# Minibinder variants against a Rhizorhabdus PRC-barrel protein

The target is a PRC-barrel domain-containing protein from Rhizorhabdus.

Target sequence: MIRAAILSALAIPAAVFAQAEAPAIKTGMLVTSADGKRVGRIYDLDKKDGAVTAVQIIRDSRIIRISASTLTPAEKGLTTSLSSADVAKLK

Starting binder sequence: MSKKERRRRLIKEFLRELERLLRRFPRENRRKLRRILRKMRKLVKNGSLREIMRSFWELYEIVNDESEDPELGEKFREKYKEFLEKLQ

Co-folded model of the target and the binder:
């Protein structure tokens, strides 16, 4: 008498349950452009409803704002999907 | 104390704090930072607050571009934020 149930080895890939959390965005983090150029360190954060919407960086004697949606983790801070040319056009 | 005298005192205190932080900065770019501090000191008497703020932004950008130590840039930022809060 065998009570061996059919072993359904449902291998659920761990990646299905593992989601990358949104990157932590904090003052002092380095931001690098998509083409690998240094943009600057985060001076302050713009928030809406408790969520970071943009980072402020002091550059060229002004504050530039980079949308949080362009930021991804990098080895030593964050990378923006904006190129250095795109960053230069920010106001 | 008048508002103008209070502002001048706060700017002087702020500049003294920046001078102390400058001594921690690596030597290769202290010349640039000292020139900006001298410009800011000349602005205490007759300069606008906006000119002081823009001069700090110039200094802060150099600190962050030239220092490998992110903690140093954060100390400059903290002193600036404290200064602005006191002006309110």
């Amino acid at each position: 008498m065998i009570r061996a149930a059919i072993l359904s080895a449902l291998a659920i890939p761990a990646a299905v349950f593992a989601q990358a959390e949104a990157p932590a965005i904090k003052t002092g983090m380095l931001v690098t452009s998509a083409d690998g150029k240094r943009v600057g360190r985060i001076y302050d954060l713009d928030k809406k409803d408790g969520a970071v919407t943009a980072v402020q960086i002091i550059r060229d004697s002004r504050i530039i704002r980079i949308s949080a949606s362009t930021l991804t983790p990098a080895e030593k801070g964050l990378t923006t999907s904006l190129s250095s040319a795109d960053v230069a056009k920010l106001k | 104390m008048s508002k103008k005298e209070r502002r001048r005192r706060l700017i002087k205190e702020f500049l003294r704090e920046l001078e102390r932080l400058l001594r921690r900065f690596p030597r290769e770019n202290r010349r640039k930072l000292r020139r900006i501090l001298r410009k800011m000191r000349k602005l205490v008497k007759n300069g606008s607050l906006r000119e002081i703020m823009r001069s700090f932004w110039e200094l802060y950008e150099i600190v962050n571009d030239e220092s490998e130590d992110p903690e140093l840039g954060e100390k400059f930022r903290e002193k600036y934020k404290e200064f602005l809060e006191k002006l309110q």

Every structure and outcome here is a computed prediction, and none rests on a binding measurement.

## Asp65Asn + Arg77Lys + Leu84Met

In the starting binder, Asp65 on helix 3 forms a salt bridge with target Arg38. On helix 4, Arg77 lies against target Thr27 and Tyr43, hydrogen-bonds to the Tyr43 backbone and pairs with Asp44, while Leu84 grazes Tyr43.

Predicted affinity falls sharply, and no reliable binding pose emerges. Asparagine removes a charge and lysine offers fewer hydrogen-bond donors than arginine, so weakened polar contacts are a plausible cause.

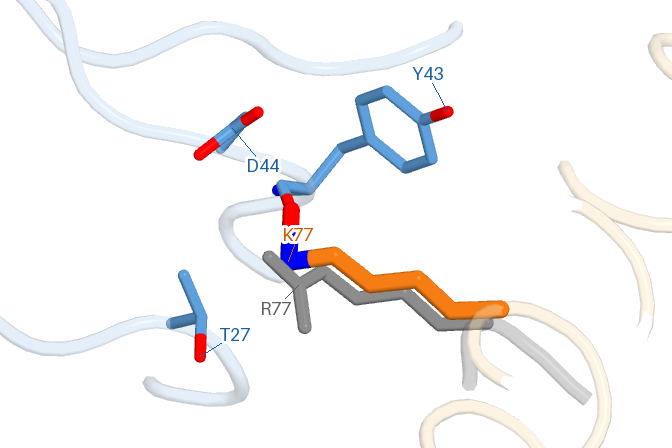
Arg77Lys beside target Thr27, Tyr43 and Asp44, with the old side chain gray, the new one orange and target residues blue. Dashes in these pictures mark polar contacts in a single prediction; the text follows the consensus of the predictions, so the two can differ.

## Ile11Leu + Trp57Phe + Asn64Ser

Binder Ile11, on helix 1, has no lasting target contact. On helix 3, Trp57 rests on target Ile58, Arg62 and Ile63, and Asn64 touches Arg41 and makes a backbone hydrogen bond with Arg38.

The variant ranks better and becomes the running best. Phe57 keeps both target isoleucines and trades Arg62 for Ser61. Ser64 adds a backbone hydrogen bond with Arg41, Leu11 stays off the interface, and binder Tyr80 loosens from target Tyr43. Smaller side chains may seat helix 3 more closely, though no single substitution can be credited.

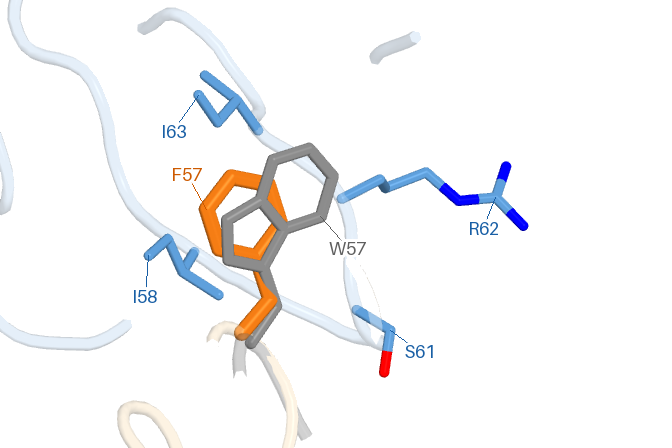
Trp57Phe with target Ile58, Ser61, Arg62 and Ile63.

## Ser64Glu + Asp65Gln + Tyr80Val

Binder Ser64 makes backbone hydrogen bonds with target Arg38 and Arg41, Asp65 pairs with Arg38, and Tyr80 brushes Tyr43.

The predicted effect is strongly negative. Glu64 still touches Arg41, but the hydrogen bonds are gone, and neutral Gln65 hardly reaches Arg38. Val80 brushes Tyr43 as before, while binder Glu74 loses target Thr27. Moving the acid one position along apparently fails to replace the original grip on the arginines.

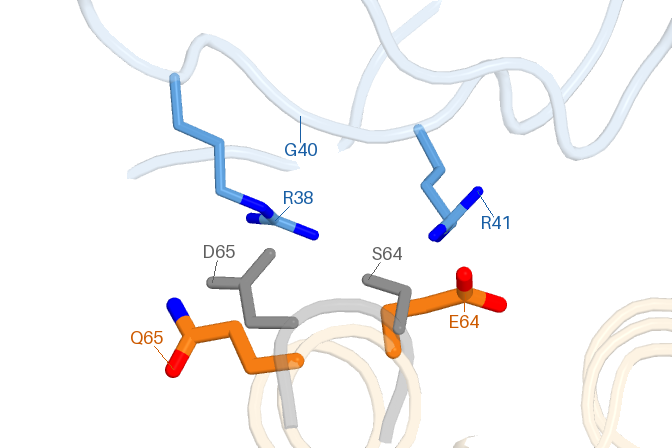
Ser64Glu and Asp65Gln near target Arg38, Gly40 and Arg41.

## Phe57Leu + Glu61Lys

Binder Phe57 covers target Ile58, Ser61 and Ile63. One turn along helix 3, Glu61 touches target Ile58 and Arg59 and hydrogen-bonds to the backbone of Asp60 and Ser61, despite the nearby negative charge of Asp60.

Predicted affinity decreases steeply, with no dependable pose. Lysine might seem a good partner for Asp60, but it cannot accept hydrogen bonds and brings positive charge to an arginine-rich surface. Losing the aromatic ring may also contribute.

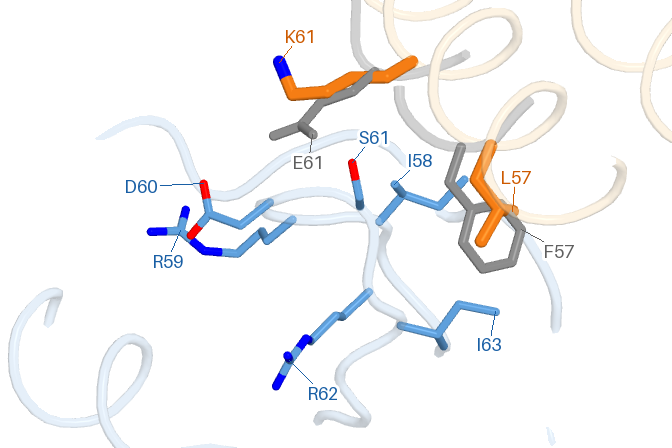
Phe57Leu and Glu61Lys beside target residues Ile58 through Ile63.

## Glu61Asp + Arg77Gln

Binder Glu61 reaches the target backbone at Asp60 and Ser61, and Arg77 engages Thr27, Tyr43 and Asp44.

By the score, this variant is far inferior, and its placement is uncertain. Aspartate keeps the charge but has less reach, while glutamine cannot form the salt bridge with Asp44. Either could explain the result.

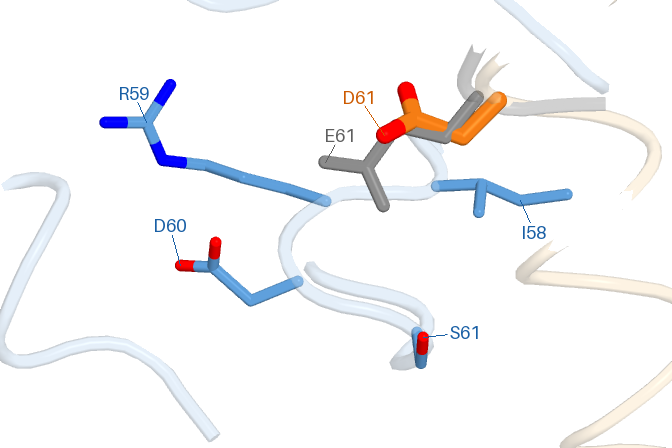
Glu61Asp with target Ile58, Arg59, Asp60 and Ser61.

## Arg54Ile + Phe57Gln + Glu61Arg

Along binder helix 3, Arg54 skims target Ser61, Phe57 sits on Ile58 and Ile63, and Glu61 bonds to the backbone around Asp60.

The variant ranks much worse and has no trustworthy pose. Polar glutamine is probably a poor cover for the isoleucines, and arginine at 61 may be repelled by target Arg59.

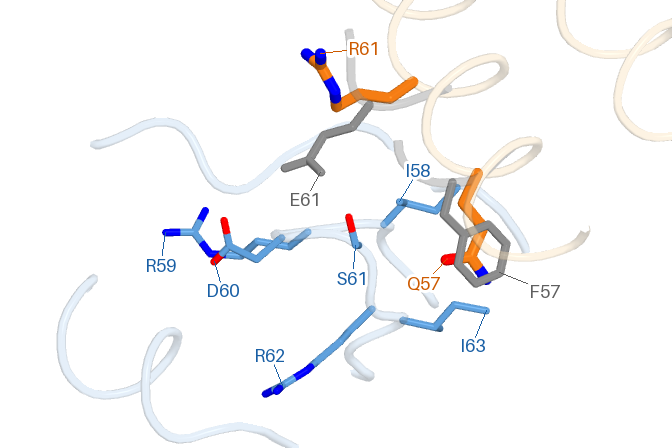
Phe57Gln and Glu61Arg beside target residues Ile58 through Ile63.

## Phe57Leu + Tyr60Phe

Binder Phe57 contacts target Ile58, Ser61 and Ile63, while Tyr60, also on helix 3, lies against Tyr43 and Ile58.

Predicted affinity falls a long way. Yet Leu57 and Phe60 touch the same target residues as their predecessors, so the contacts do not explain the drop. The ring at 57 or the hydroxyl at 60 may improve the fit in subtler ways.

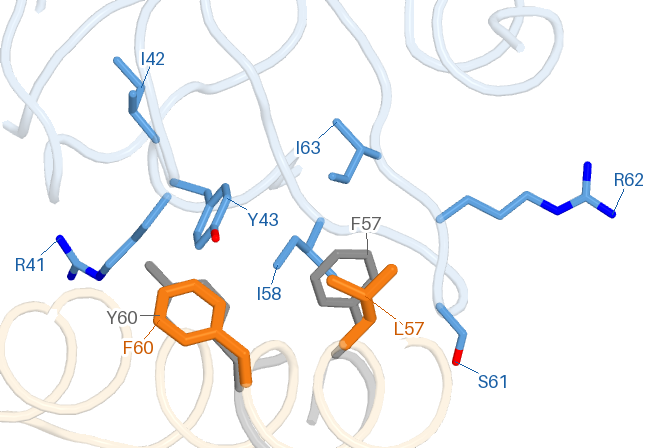
Phe57Leu and Tyr60Phe with target Tyr43, Ile58, Ile63 and their neighbors.

## Phe56Val + Phe57Val + Glu74Ser

Binder Phe56 just reaches target Tyr43, next to Phe57 on the isoleucine patch. Glu74, on helix 4, hydrogen-bonds to target Thr27 and the Gly28 backbone.

The predicted effect is large and negative, leaving no credible pose. All three side chains shrink, probably giving up both hydrophobic coverage and polar reach. Valine is also less comfortable in a helix.

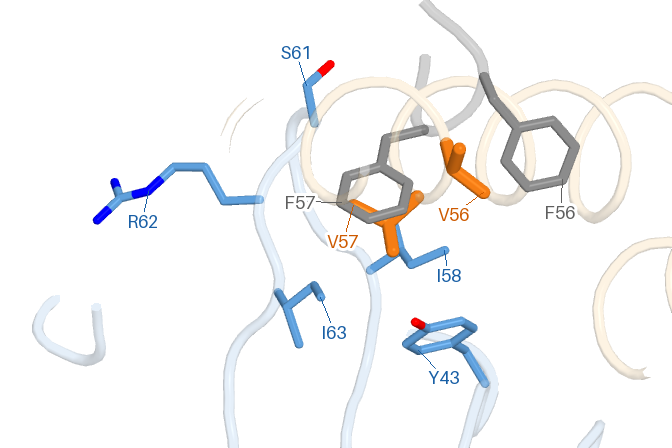
Phe56Val and Phe57Val near target Tyr43, Ile58, Ser61, Arg62 and Ile63.

## Phe57Tyr + Tyr60Asn

The rings of binder Phe57 and Tyr60 share target Ile58, with Phe57 extending to Ile63 and Tyr60 to Tyr43.

This pair ranks far worse, and the binding mode is unresolved. Position 57 has already accommodated the larger tryptophan, so small, polar Asn60 is the likelier problem, although the added hydroxyl at 57 cannot be ruled out.

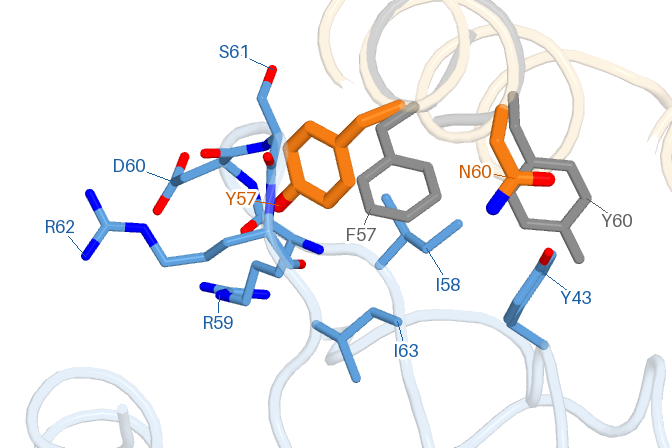
Phe57Tyr and Tyr60Asn, overlaid on the earlier design's pose, near target Tyr43 and Ile58 through Ile63.

## Tyr80Ile + Glu85Arg

Both positions lie on binder helix 4, where Tyr80 has only a glancing contact with target Tyr43 and Glu85 has no persistent partner.

Predicted affinity rises, and this variant takes over as the running best. Neither new residue holds a steady contact, but the pose shifts. Binder Arg54 settles on target Ser61, Phe57 gains Tyr43, and Tyr60 gains a hydrogen bond to the Gly28 backbone. Binder Glu61 leaves target Arg59 and Asp60 and now pairs with Arg38. The benefit seems indirect, perhaps from better seating and relief of the repulsion with Asp60.

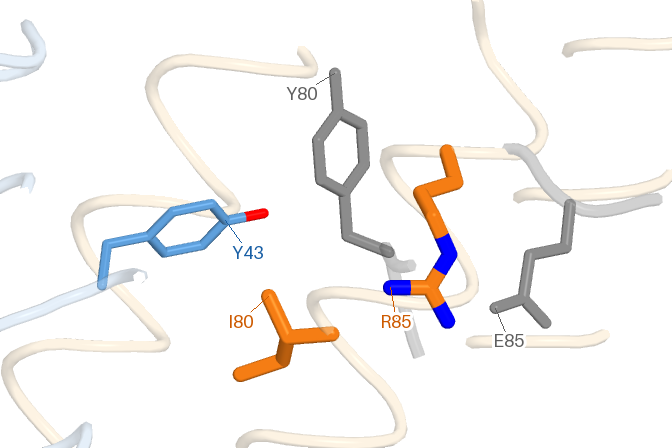
Tyr80Ile and Glu85Arg shown with target Tyr43.

## Gly47Leu + Tyr60Phe + Lys81Arg

Binder Gly47 sits in a loop without steady target contact. Tyr60 now hydrogen-bonds to the backbone of target Gly28 and Ile42 and presses on Ile42, Tyr43 and Ile58. Lys81, on helix 4, lies against Tyr43, bonds to its backbone and pairs with Asp44.

The variant is inferior by the score. Phe60 keeps Tyr43 and Ile58 but, lacking a hydroxyl, loses its hydrogen bonds. Arg81 bonds to the Ile42 and Tyr43 backbone without the Asp44 salt bridge, and Leu47 gains no contact. The pose moves, separating binder Glu61 from target Arg38. These lost polar links plausibly account for the decline.

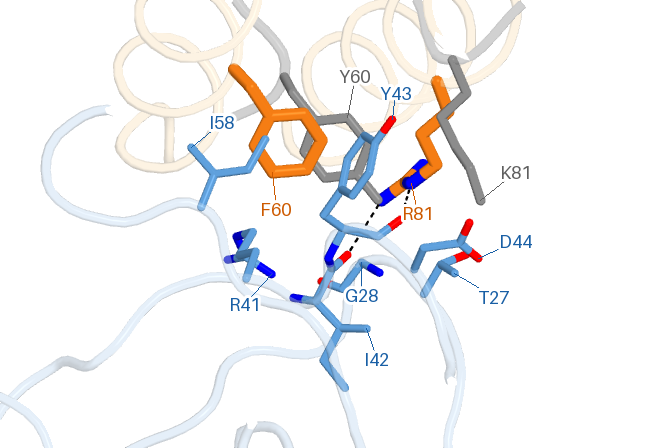
Tyr60Phe and Lys81Arg among target Gly28, Ile42, Tyr43, Asp44 and Ile58.

## Leu59Ile + Glu61Val + Lys81Arg

Binder Leu59, on helix 3, makes no regular target contact. Glu61 pairs with target Arg38 and touches Ile58, while Lys81 holds Tyr43 and Asp44.

Predicted affinity decreases greatly, and no convincing pose remains. Valine cannot keep the Arg38 salt bridge, and two new beta-branched residues may strain helix 3.

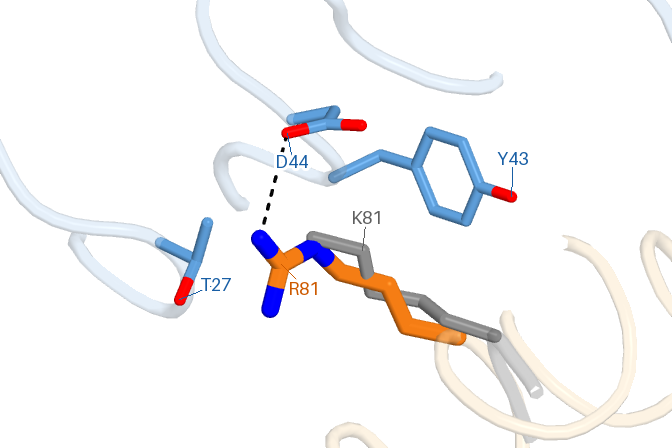
Lys81Arg beside target Thr27, Tyr43 and Asp44.

## Arg54Ser + Phe57Leu + Lys81Met

Binder Arg54 leans on target Ser61, Phe57 spans Tyr43, Ile58, Ser61 and Ile63, and Lys81 bridges to Asp44.

The result ranks much worse, without a settled pose. Methionine resembles lysine in length but lacks its charged tip, and the smaller residues at 54 and 57 probably cover less of the target.

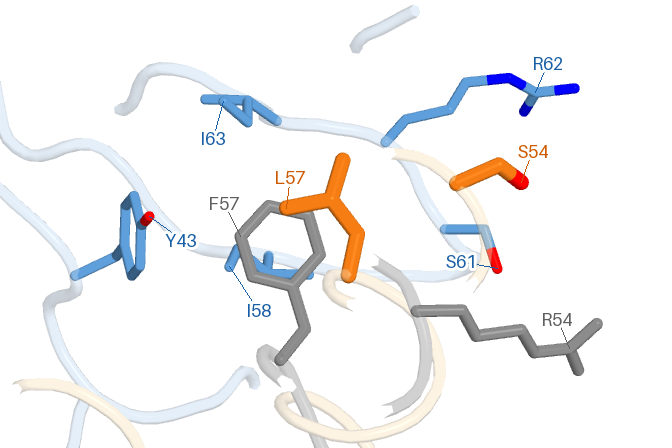
Arg54Ser and Phe57Leu with target Tyr43, Ile58, Ser61, Arg62 and Ile63.

## Leu59Ile + Lys81Arg

Binder Leu59 lies outside the interface, whereas Lys81 engages the ring and backbone of target Tyr43 along with Asp44.

The predicted effect is heavily negative. Ile59 makes no contact, and Arg81 keeps the salt bridge but loses the backbone bond. The binder shifts, with Arg54, Phe57 and Tyr60 losing target Ser61, Tyr43 and Gly28, respectively. Keeping the charge is not enough here, perhaps because arginine's bulk or altered packing around Ile59 disturbs the seating. A pose does survive, which suggests that Glu61Val did further harm when combined with this pair.

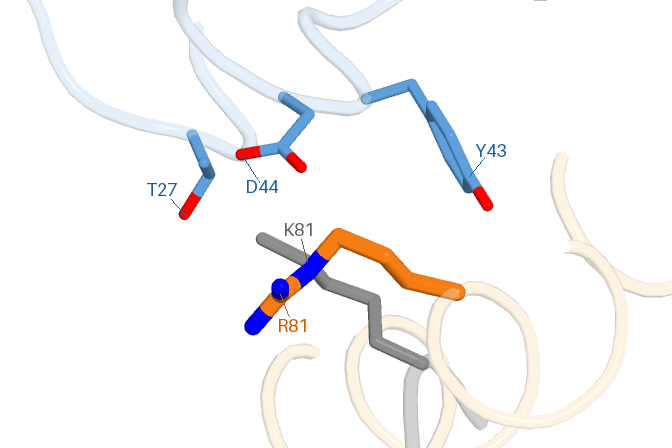
Lys81Arg with target Thr27, Tyr43 and Asp44.

## Arg54Lys + Lys81Leu

Binder Arg54 contacts target Ser61, and Lys81 makes its polar links to Tyr43 and Asp44.

Predicted affinity falls markedly, and the complex has no reliable arrangement. Leucine can supply neither the salt bridge nor the side-chain hydrogen bond, making it a stronger suspect than the conservative change at 54.

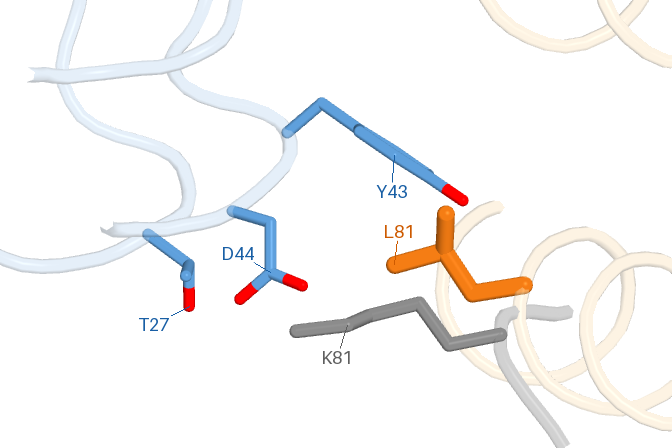
Lys81Leu near target Thr27, Tyr43 and Asp44.

## Phe57Met + Tyr60Phe + Arg77Leu

Binder Phe57 and Tyr60 cover target Tyr43 and Ile58, with Tyr60 also bonded to the Gly28 and Ile42 backbone. Arg77 now rests against Gly28.

The score makes this variant far inferior, and its pose is doubtful. Flexible methionine may fit less well than a flat ring, and the substitutions at 60 and 77 remove polar groups near Gly28.

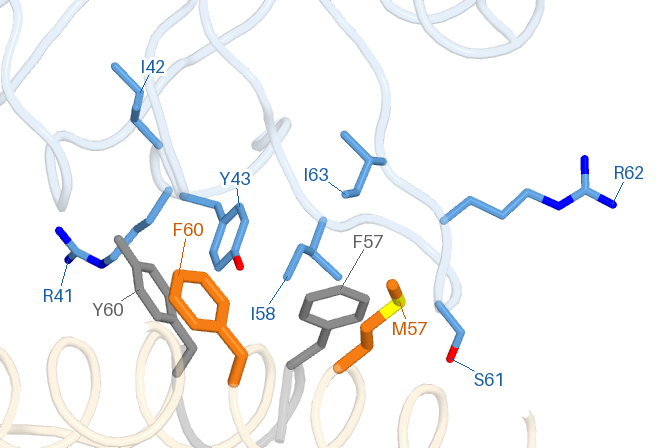
Phe57Met and Tyr60Phe with target Ile42, Tyr43, Ile58, Ile63 and their neighbors.

## Phe57Leu + Glu61Val + Lys81Asn

Binder Phe57 occupies the hydrophobic patch around target Ile58, while Glu61 and Lys81 pair with Arg38 and Asp44, respectively.

A large decrease in predicted affinity follows, with no dependable pose. Removing both charges along with the ring probably weakens several anchors at once.

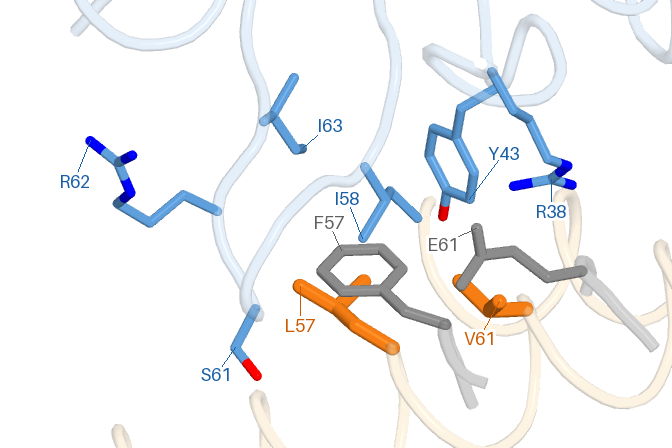
Phe57Leu and Glu61Val near target Arg38, Tyr43, Ile58, Ser61 and Ile63.

## Arg54Lys + Phe57Leu + Tyr60Phe

On binder helix 3, Arg54 touches target Ser61, Phe57 reaches from Tyr43 to Ile63, and Tyr60 bonds to the Gly28 and Ile42 backbone.

The variant ranks far worse and cannot be placed with confidence. Phe57Leu + Tyr60Phe also fared badly without Arg54Lys, so the missing ring and hydroxyl are the likely causes.

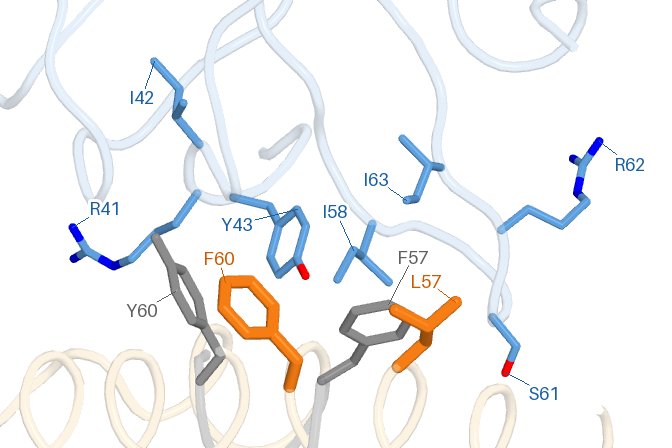
Phe57Leu and Tyr60Phe beside target Ile42, Tyr43, Ile58, Ser61 and Ile63.

## The final design and what the target wants

The overall best carries Ile11Leu + Trp57Phe + Asn64Ser and Tyr80Ile + Glu85Arg. It ranks far better than the start, and its interface is predicted with confidence.

Final binder sequence: MSKKERRRRLLKEFLRELERLLRRFPRENRRKLRRILRKMRKLVKNGSLREIMRSFFELYEIVSDESEDPELGEKFREKIKEFLRKLQ

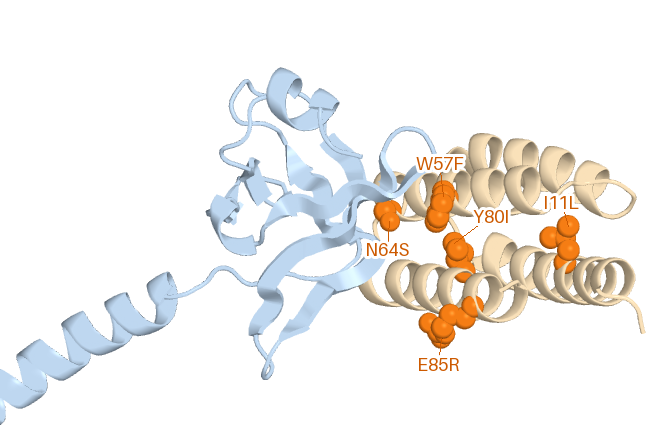
The final complex, with the target pale blue, the binder pale orange and side chains that differ from the start as orange spheres.

The predictions favor a binder whose helices 3 and 4 cover the target's strand residues Tyr43, Ile58 and Ile63 and meet the surrounding charges. Because substitutions always came in groups, preferences at single positions are inferences.

At the center, binder position 57 favors an aromatic ring, with phenylalanine in the best design. Position 60 favors tyrosine, which combines packing with hydrogen bonds to the target's Gly28 and Ile42 backbone. Around them, binder Glu61 pairs with target Arg38, Asp65 pairs with Arg38 and Arg41, and small Ser64 fits against Arg41. Binder Lys81 links target Tyr43 and Asp44, while Arg54, Arg77 and Leu84 rest on Ser61, Gly28 and Tyr43, respectively.

The predictions argue against non-aromatic residues at binder position 57, removing the hydroxyl at 60, neutralizing the acids at 61 and 65 or reversing the charge at 61, and replacing Arg77 or Lys81, even conservatively. Positions at or beyond the rim, such as 80 and 85, deserve attention too, since changing them can reseat the whole modelled interface.